A minibinder for a Eubacteriales capsid protein

The target was a capsid protein from Eubacteriales, possibly a single domain of it: MDLVTTRRNNIIWSINQNPVTIIINRTEKLETEGHFTDVSSQIGPLNVRIFQVGDSTKTVSHLVGNKDIADGWGLLADWQADLRQGSNITDEFTIIGIGTFNIVSVQPQIVQGQVVGYQAALELVS

The starting design was an 85-residue helical minibinder: NKIADALKSGEVLDMTSDELADYVIELFESAGLPSQVEKIRDKIDKKREKQIKKVLKYMKDNLDDIGLTADEIIDELVFMISFVL

Here is the predicted structure of the unmutated complex.
């Protein structure tokens, strides 16, 4: 088994130790002939892991992806999750019992030129 | 490599709480993260100890099929344990 497959499997296993299913509500701004329209869509369901970054976990976020998840909320997703970031994209999701999150940034995890997973920085909106 | 050998042998699964904390500290130091080690011992409660042992058992059970170097094993362990701490 190669390192790409190993990390993909390890990420999936890690998610399944504390998983949650989310549906992302995406709003995209599209330009057509000088006009902007908002297009809404849903992404998912996705099986992900939501985690809070404490003092002791800052370094790990630095090692494995999004270096800006120093004191906040993070998301771990598998390599087949089509997470995107863009100035024209607003992604939100809600977890009952915690609140509504915005996806602030997406860091694809790359091994040997291939995506093995995703980490995302989150902002708790409500 | 002492860290990888302890995992391969299964010794890590029988460690006491203090031994396990020492193992995790050595793991993070070997990955080049010495500035974080002072807080690791304080973070490992009974719940986290159980979760760390789940990671170690998973990695041990999959090592024979993987063929990772010692450095790759260390990197995977740091990655996976980070979500527990």

The site combined a helical stretch of the target, including Thr6, Arg7, Asn10 and Trp13, with a second running from Asp55 to Val64, and strands bearing Arg49, Phe51 and Leu76. The binder's third helix lay along the second stretch, while its fourth and fifth helices covered the first and reached the strands. Every structure and effect on binding described here was computed rather than measured.

The first variant changed the binder's tyrosine 58 to proline and phenylalanine 83 to tryptophan, and the modelled interaction became much weaker. On the fourth helix, Tyr58 had hydrogen-bonded to the target's Asn10 and packed against Asn10 and Trp13. Proline, which tends to disrupt helices, did neither. On the fifth helix, Trp83 still lay against the target's Phe51 and Leu76, but the backbone hydrogen bond to Arg49 was lost and the binder shifted.

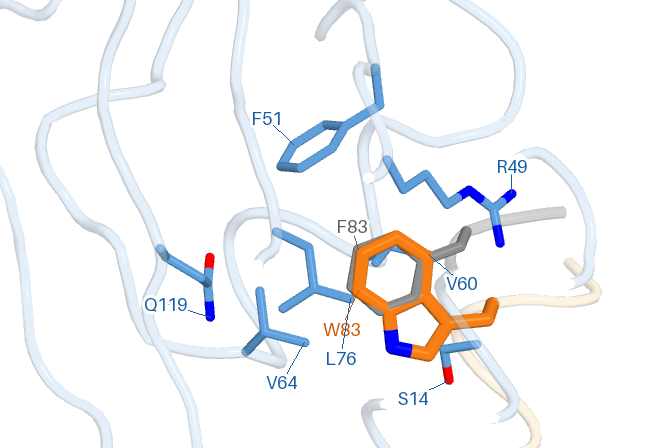
Phenylalanine 83 to tryptophan near Arg49, Phe51 and Leu76, with the old side chain gray, the new one orange and target residues blue. Each close-up shows one of several predicted models, with close polar atoms joined by dashes; only those that persist from model to model count as bonds in the text.

Mutating aspartate 75 to glutamate and phenylalanine 79 to methionine, both on the fifth helix, left predicted binding about the same. The longer Glu75 formed a salt bridge with the target's Arg7. Met79 kept the hydrophobic contacts with Ile11 and Val64 but gave up Arg7, so gain and loss may have cancelled. Neither was retained.

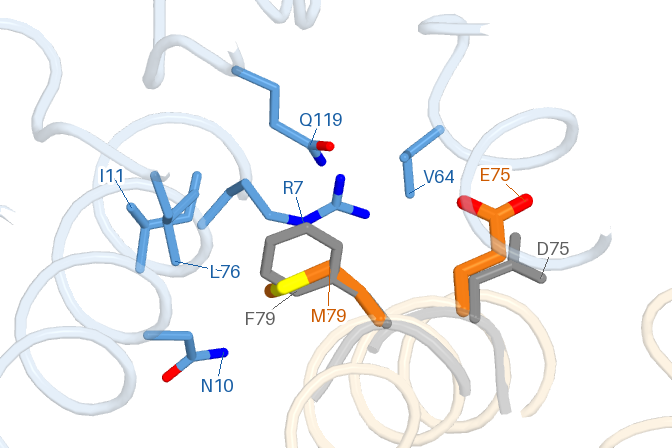
Aspartate 75 to glutamate and phenylalanine 79 to methionine, with the target's Arg7, Ile11 and Val64.

Leucine 68 to valine, with phenylalanine 83 to arginine, was expected to hurt severely, and no reliable binding arrangement emerged. Leu68, in a loop, had only grazed the target. Arginine at 83 would bring a positive charge to the target's hydrophobic Phe51 and Leu76, beside Arg49, a plausible mismatch.

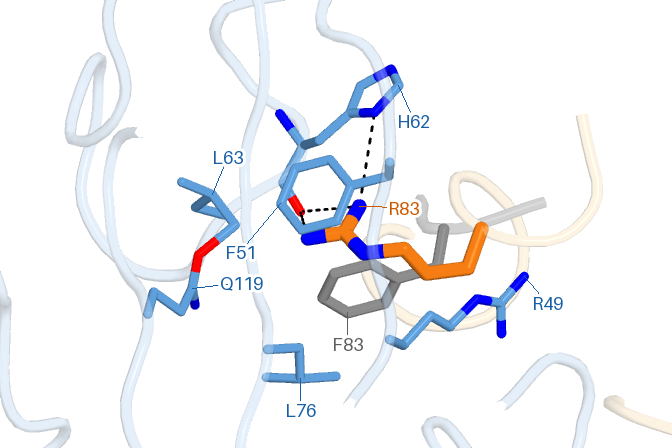
Phenylalanine 83 to arginine, with the target's Arg49, Phe51 and Leu76.

Changing lysine 54 to phenylalanine and tyrosine 58 to glutamate greatly weakened the modelled interaction, leaving the binder's placement uncertain. Lys54 had scarcely reached the target's Trp13 and Gln17, so losing the better-connected tyrosine seemed the likelier cause.

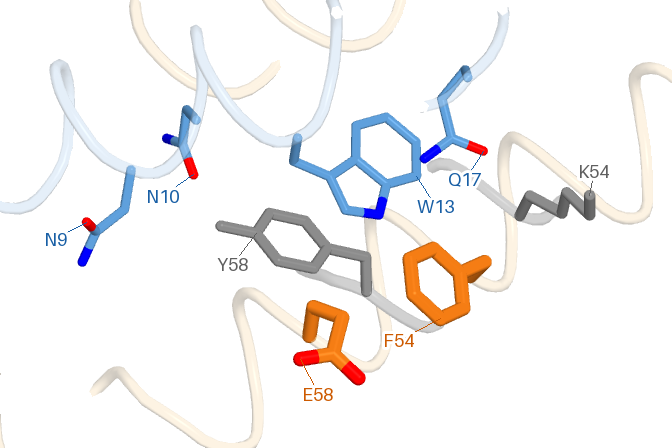
Lysine 54 to phenylalanine and tyrosine 58 to glutamate, with the target's Asn10, Trp13 and Gln17.

With leucine 33 to phenylalanine and glutamate 72 to valine, predicted binding fell sharply. The loop residue Leu33 had rested on the target's Thr59 and Leu63, whereas the bulkier ring found no stable contact and the binder moved. Val72, on the fifth helix, only brushed Leu3, as glutamate had.

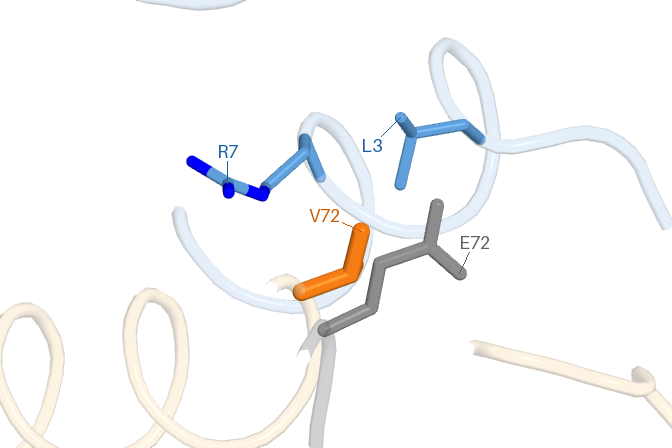
Glutamate 72 to valine, with the target's Leu3 and Arg7.

The next variant combined glutamine 36 to alanine, aspartate 65 to lysine and isoleucine 66 to leucine, and the modelled interaction grew stronger. Ala36, on the third helix, surrendered a hydrogen bond to the target's Thr59, and position 65 lost its backbone bond to Met1. However, Leu66 packed on Met1 as well as Thr6, and the binder's Phe83 gained contact with Gln119. The added packing may have outweighed the lost bonds, though no mutation could be credited alone. All three were carried forward in the best design so far.

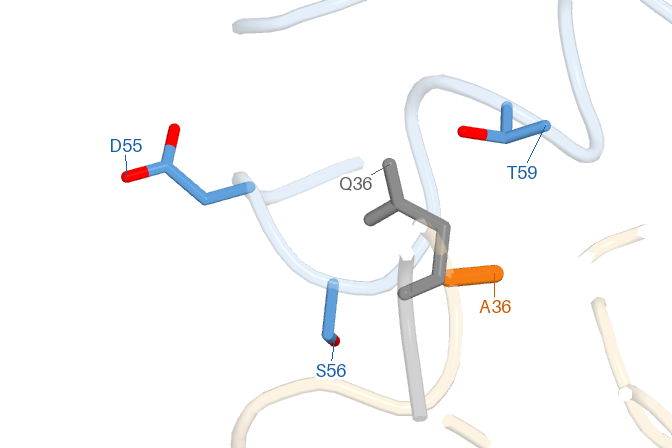
Glutamine 36 to alanine, with the target's Asp55, Ser56 and Thr59.

Alanine 36 to serine, tyrosine 58 to glutamate and aspartate 75 to tryptophan were together expected to hurt. Glu58 still touched the target's Trp13 but lost Asn10. Ser36 made no lasting contact, and Trp75 merely skimmed Arg7 and Leu63, offering little apparent compensation.

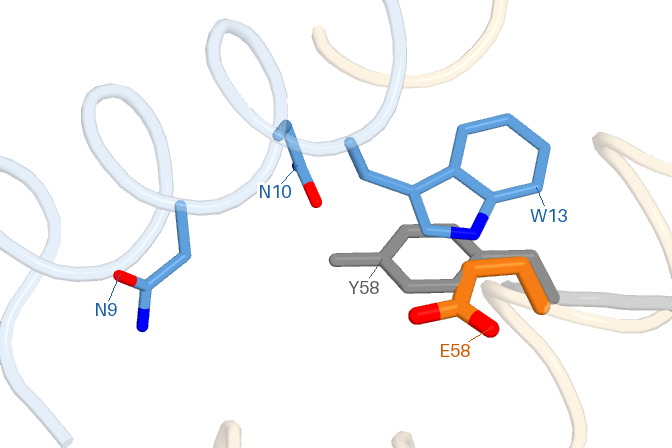
Tyrosine 58 to glutamate, with the target's Asn9, Asn10 and Trp13.

A variant carrying glutamate 38 to arginine, tyrosine 58 to glutamine and leucine 68 to proline was predicted to bind far more weakly. Gln58 hydrogen-bonded to the target's Asn10 and Trp13 but no longer packed on Asn10, and Pro68 lost the contact that leucine by then made with Thr6. Position 38 stayed off the interface. Hydrogen bonds alone apparently could not make up for the lost packing.

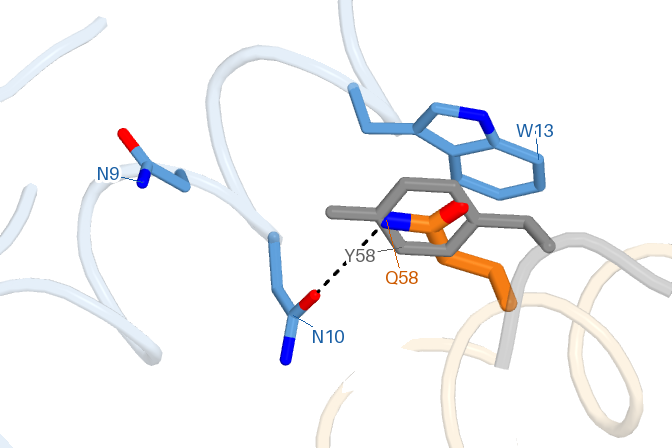
Tyrosine 58 to glutamine, with the target's Asn9, Asn10 and Trp13.

Alanine 4 to valine, threonine 16 to serine and lysine 54 to arginine made no appreciable difference to the modelled interaction. The first two lay away from the target. Arg54 settled against the target's Trp13, as arginine often does on aromatic rings, without evident benefit, and the set was dropped.

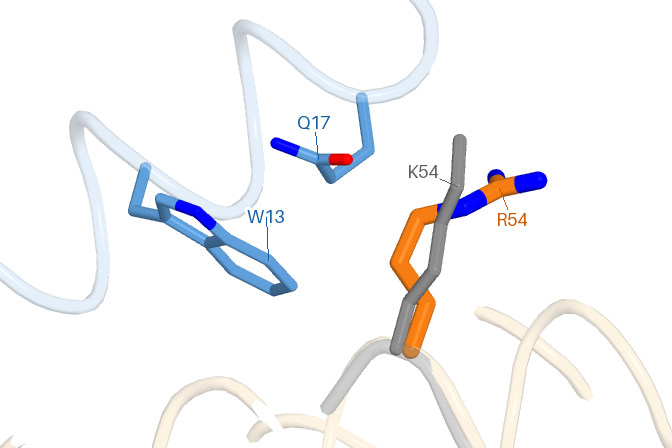
Lysine 54 to arginine, with the target's Trp13 and Gln17.

Tyrosine 58 to lysine, glutamate 72 to tyrosine and phenylalanine 83 to methionine were expected to hurt badly, and gave no dependable complex. Two aromatic rings, one on the target's Trp13 and one on Phe51, had given way to flexible chains, probably loosening both contacts.

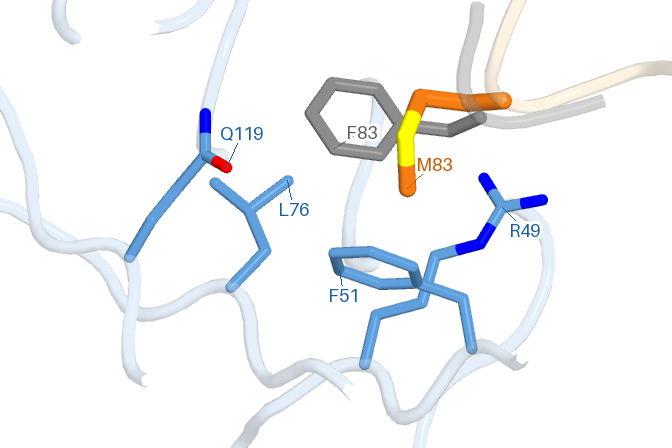
Phenylalanine 83 to methionine, with the target's Arg49, Phe51, Leu76 and Gln119.

When glutamate 72 and aspartate 75 both became lysine, the modelled interaction was far weaker and the binder could not be confidently placed. Neither acid had made much direct contact, but both lay near the target's Arg7, so the charge reversal may have introduced repulsion.

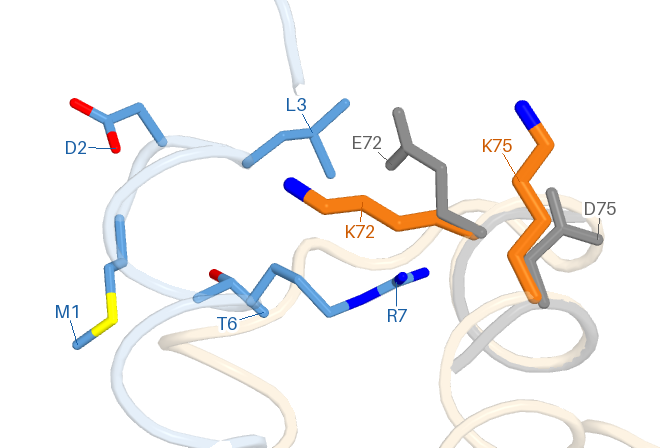
Glutamate 72 and aspartate 75 to lysine, overlaid on the earlier design's pose near the target's Leu3 and Arg7.

Predicted binding dropped steeply with tyrosine 58 to valine and aspartate 75 to glutamine. The short, nonpolar Val58 touched the target's Trp13 but not Asn10, and the binder's Leu68 came off Thr6. Gln75 remained marginally in touch with Arg7, now without a complementary charge.

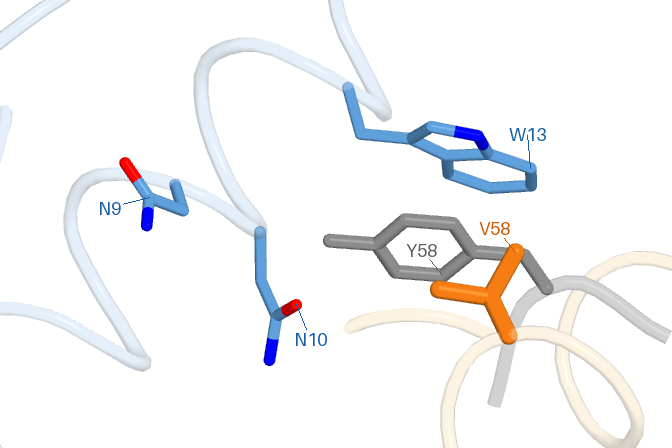
Tyrosine 58 to valine, with the target's Asn9, Asn10 and Trp13.

Glutamate 38 to glutamine, phenylalanine 79 to glutamate and serine 82 to valine weakened the modelled interaction greatly. Val82 packed on the target's Val60, and Gln38 made no contact. Glu79 lost Ile11 and Val64 and hardly reached Arg7, suggesting that a carboxylate did not suit this hydrophobic patch.

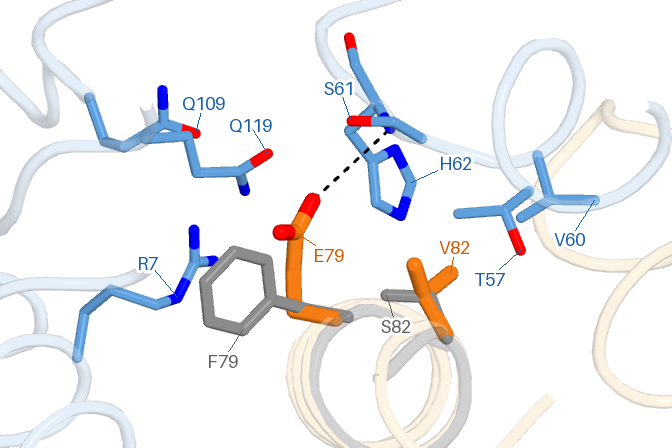
Phenylalanine 79 to glutamate and serine 82 to valine, with target residues including Arg7 and Val60.

Three conservative mutations, lysine 54 to arginine, tyrosine 58 to phenylalanine and glutamate 76 to aspartate, were expected to hurt greatly. Without the hydroxyl, Phe58 kept only the target's Trp13. Asp76, on the fifth helix, preserved the salt bridge to Arg7 and hydrogen bond to Asn10 but lost the longer side chain's packing on Thr6 and Arg7. Because Arg54 had appeared in a neutral variant, these two trimmed side chains were the likelier causes.

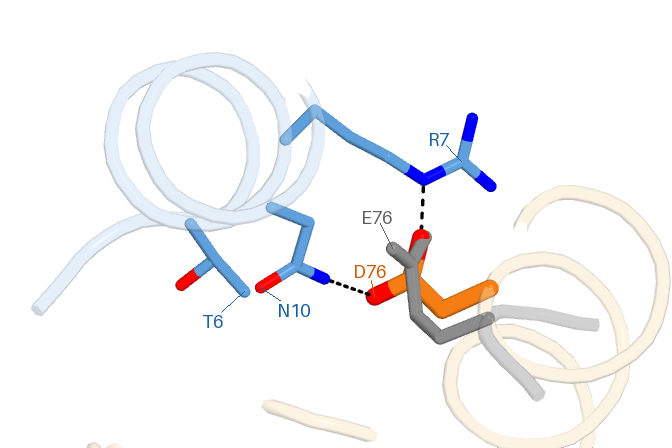
Glutamate 76 to aspartate, with the target's Thr6, Arg7 and Asn10.

The modelled interaction also became much weaker with tyrosine 58 to arginine, glutamate 76 to phenylalanine and methionine 80 to tyrosine, and no trustworthy pose was found. All three original residues had contacted the target's Asn10, with Met80 also lying on Trp13. Phenylalanine could supply neither of Glu76's polar bonds.

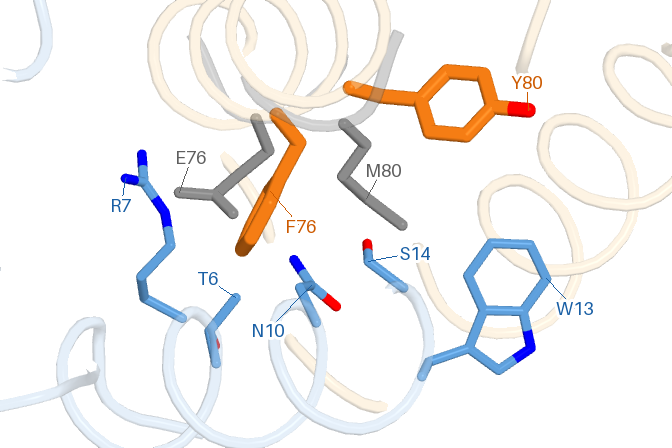
Glutamate 76 to phenylalanine and methionine 80 to tyrosine, overlaid on the earlier design's pose near the target's Arg7, Asn10 and Trp13.

Lysine 43 to glutamate, aspartate 75 to arginine and phenylalanine 79 to tryptophan lowered predicted binding. Glu43 kept its contact with the target's Ser56, while Arg75 put a like charge near Arg7. Trp79 held Ile11 but traded Arg7 and Val64 for Ser14 and the target's Leu76, perhaps because the larger ring fitted less well.

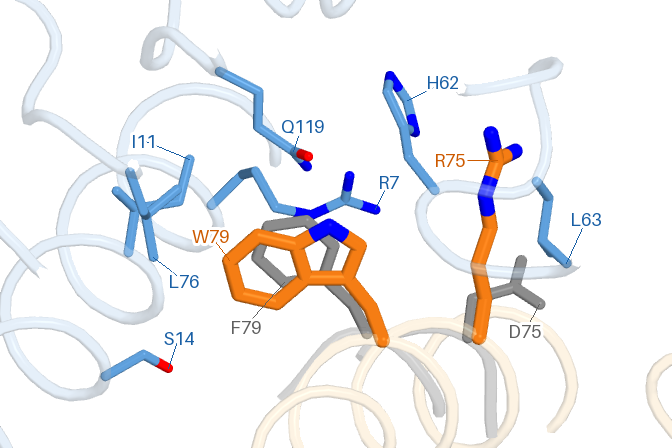
Aspartate 75 to arginine and phenylalanine 79 to tryptophan, with the target's Arg7, Ile11, Ser14 and Leu76.

Glutamate 38 to threonine, lysine 65 to tryptophan and leucine 68 to valine were expected to do considerable harm. None of the new residues held the target. Leu68's contact with the target's Thr6 vanished, as did those of the binder's Leu66 with Met1 and Thr6. New contacts from the binder's Lys54 to Trp13 and Gln17 apparently did not compensate.

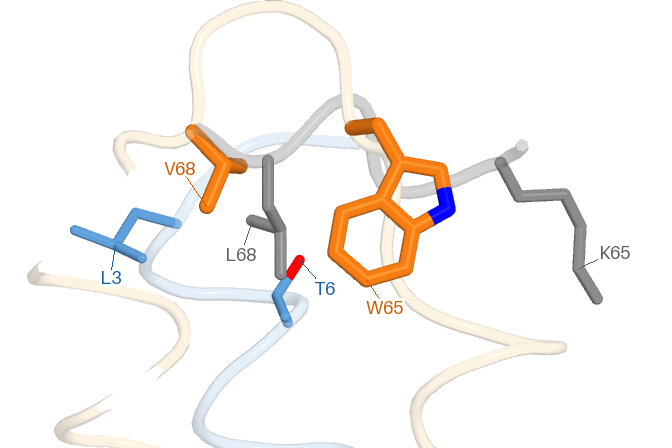
Lysine 65 to tryptophan and leucine 68 to valine, with the target's Leu3 and Thr6.

Methionine 15 to leucine, with asparagine 62 to lysine, was expected to help. Leu15 lay in a loop off the interface, and Lys62, on the fourth helix, only grazed the target's Asn9 and Asn10, so the contacts did not explain the gain. Both were kept in the new best design so far.

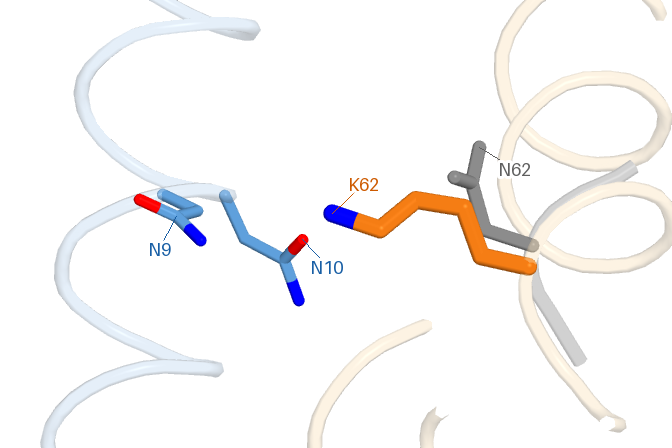
Asparagine 62 to lysine, with the target's Asn9 and Asn10.

Lysine 65 to tyrosine, glutamate 72 to lysine and phenylalanine 83 to histidine made the modelled interaction far weaker, with no credible pose. By then Lys65 had a backbone bond to the target's Met1, and Glu72 packed on Leu3. Charge reversal near Arg7 and a smaller, more polar ring against Phe51 could both have contributed.

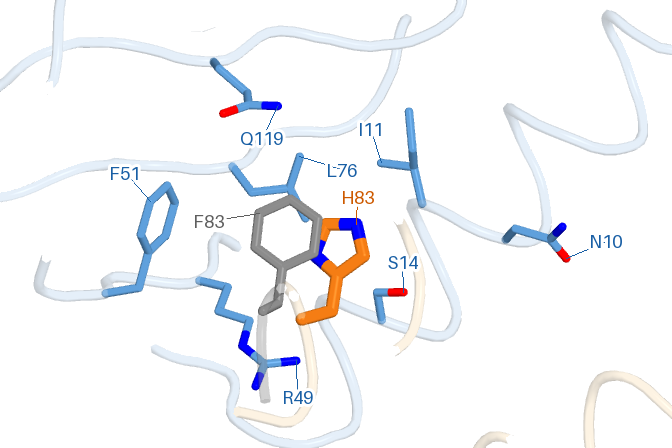
Phenylalanine 83 to histidine, overlaid on the earlier design's pose near the target's Arg49, Phe51 and Leu76.

The best design overall carried Leu15, Ala36, Lys62, Lys65 and Leu66, and was predicted to bind more strongly than the start, through a confidently modelled interface: NKIADALKSGEVLDLTSDELADYVIELFESAGLPSAVEKIRDKIDKKREKQIKKVLKYMKDKLDKLGLTADEIIDELVFMISFVL

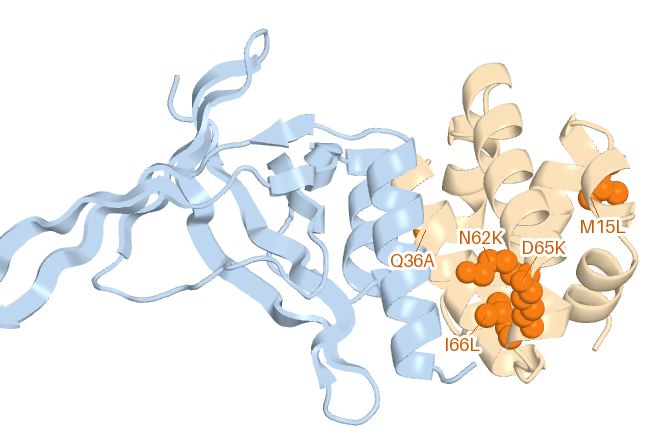
The final complex, with the target pale blue, the binder pale orange and side chains that differ from the start as orange spheres.

The predictions favored a binder that surrounded the target's Asn10 and Trp13 with Tyr58 and Met80, the tyrosine supplying both packing and a hydrogen bond. They favored glutamate at binder position 76, long enough to pack on Thr6 and Arg7 while bonding to Arg7 and Asn10. Position 79 suited a moderately sized hydrophobic residue, phenylalanine or possibly methionine, against Ile11 and Val64, and position 83 suited phenylalanine against the target's Phe51 and Leu76. At the edges, binder leucines at 66 and 68 covered Met1 and Thr6, and another at 33 met Leu63.

The changes to avoid were positive charge at binder positions 72 and 75 near the target's Arg7, charge on the hydrophobic patches, and replacement of Tyr58, Leu68, Glu76 or Phe83, even by close relatives. Because mutations always came in groups, these preferences were inferred from patterns across variants.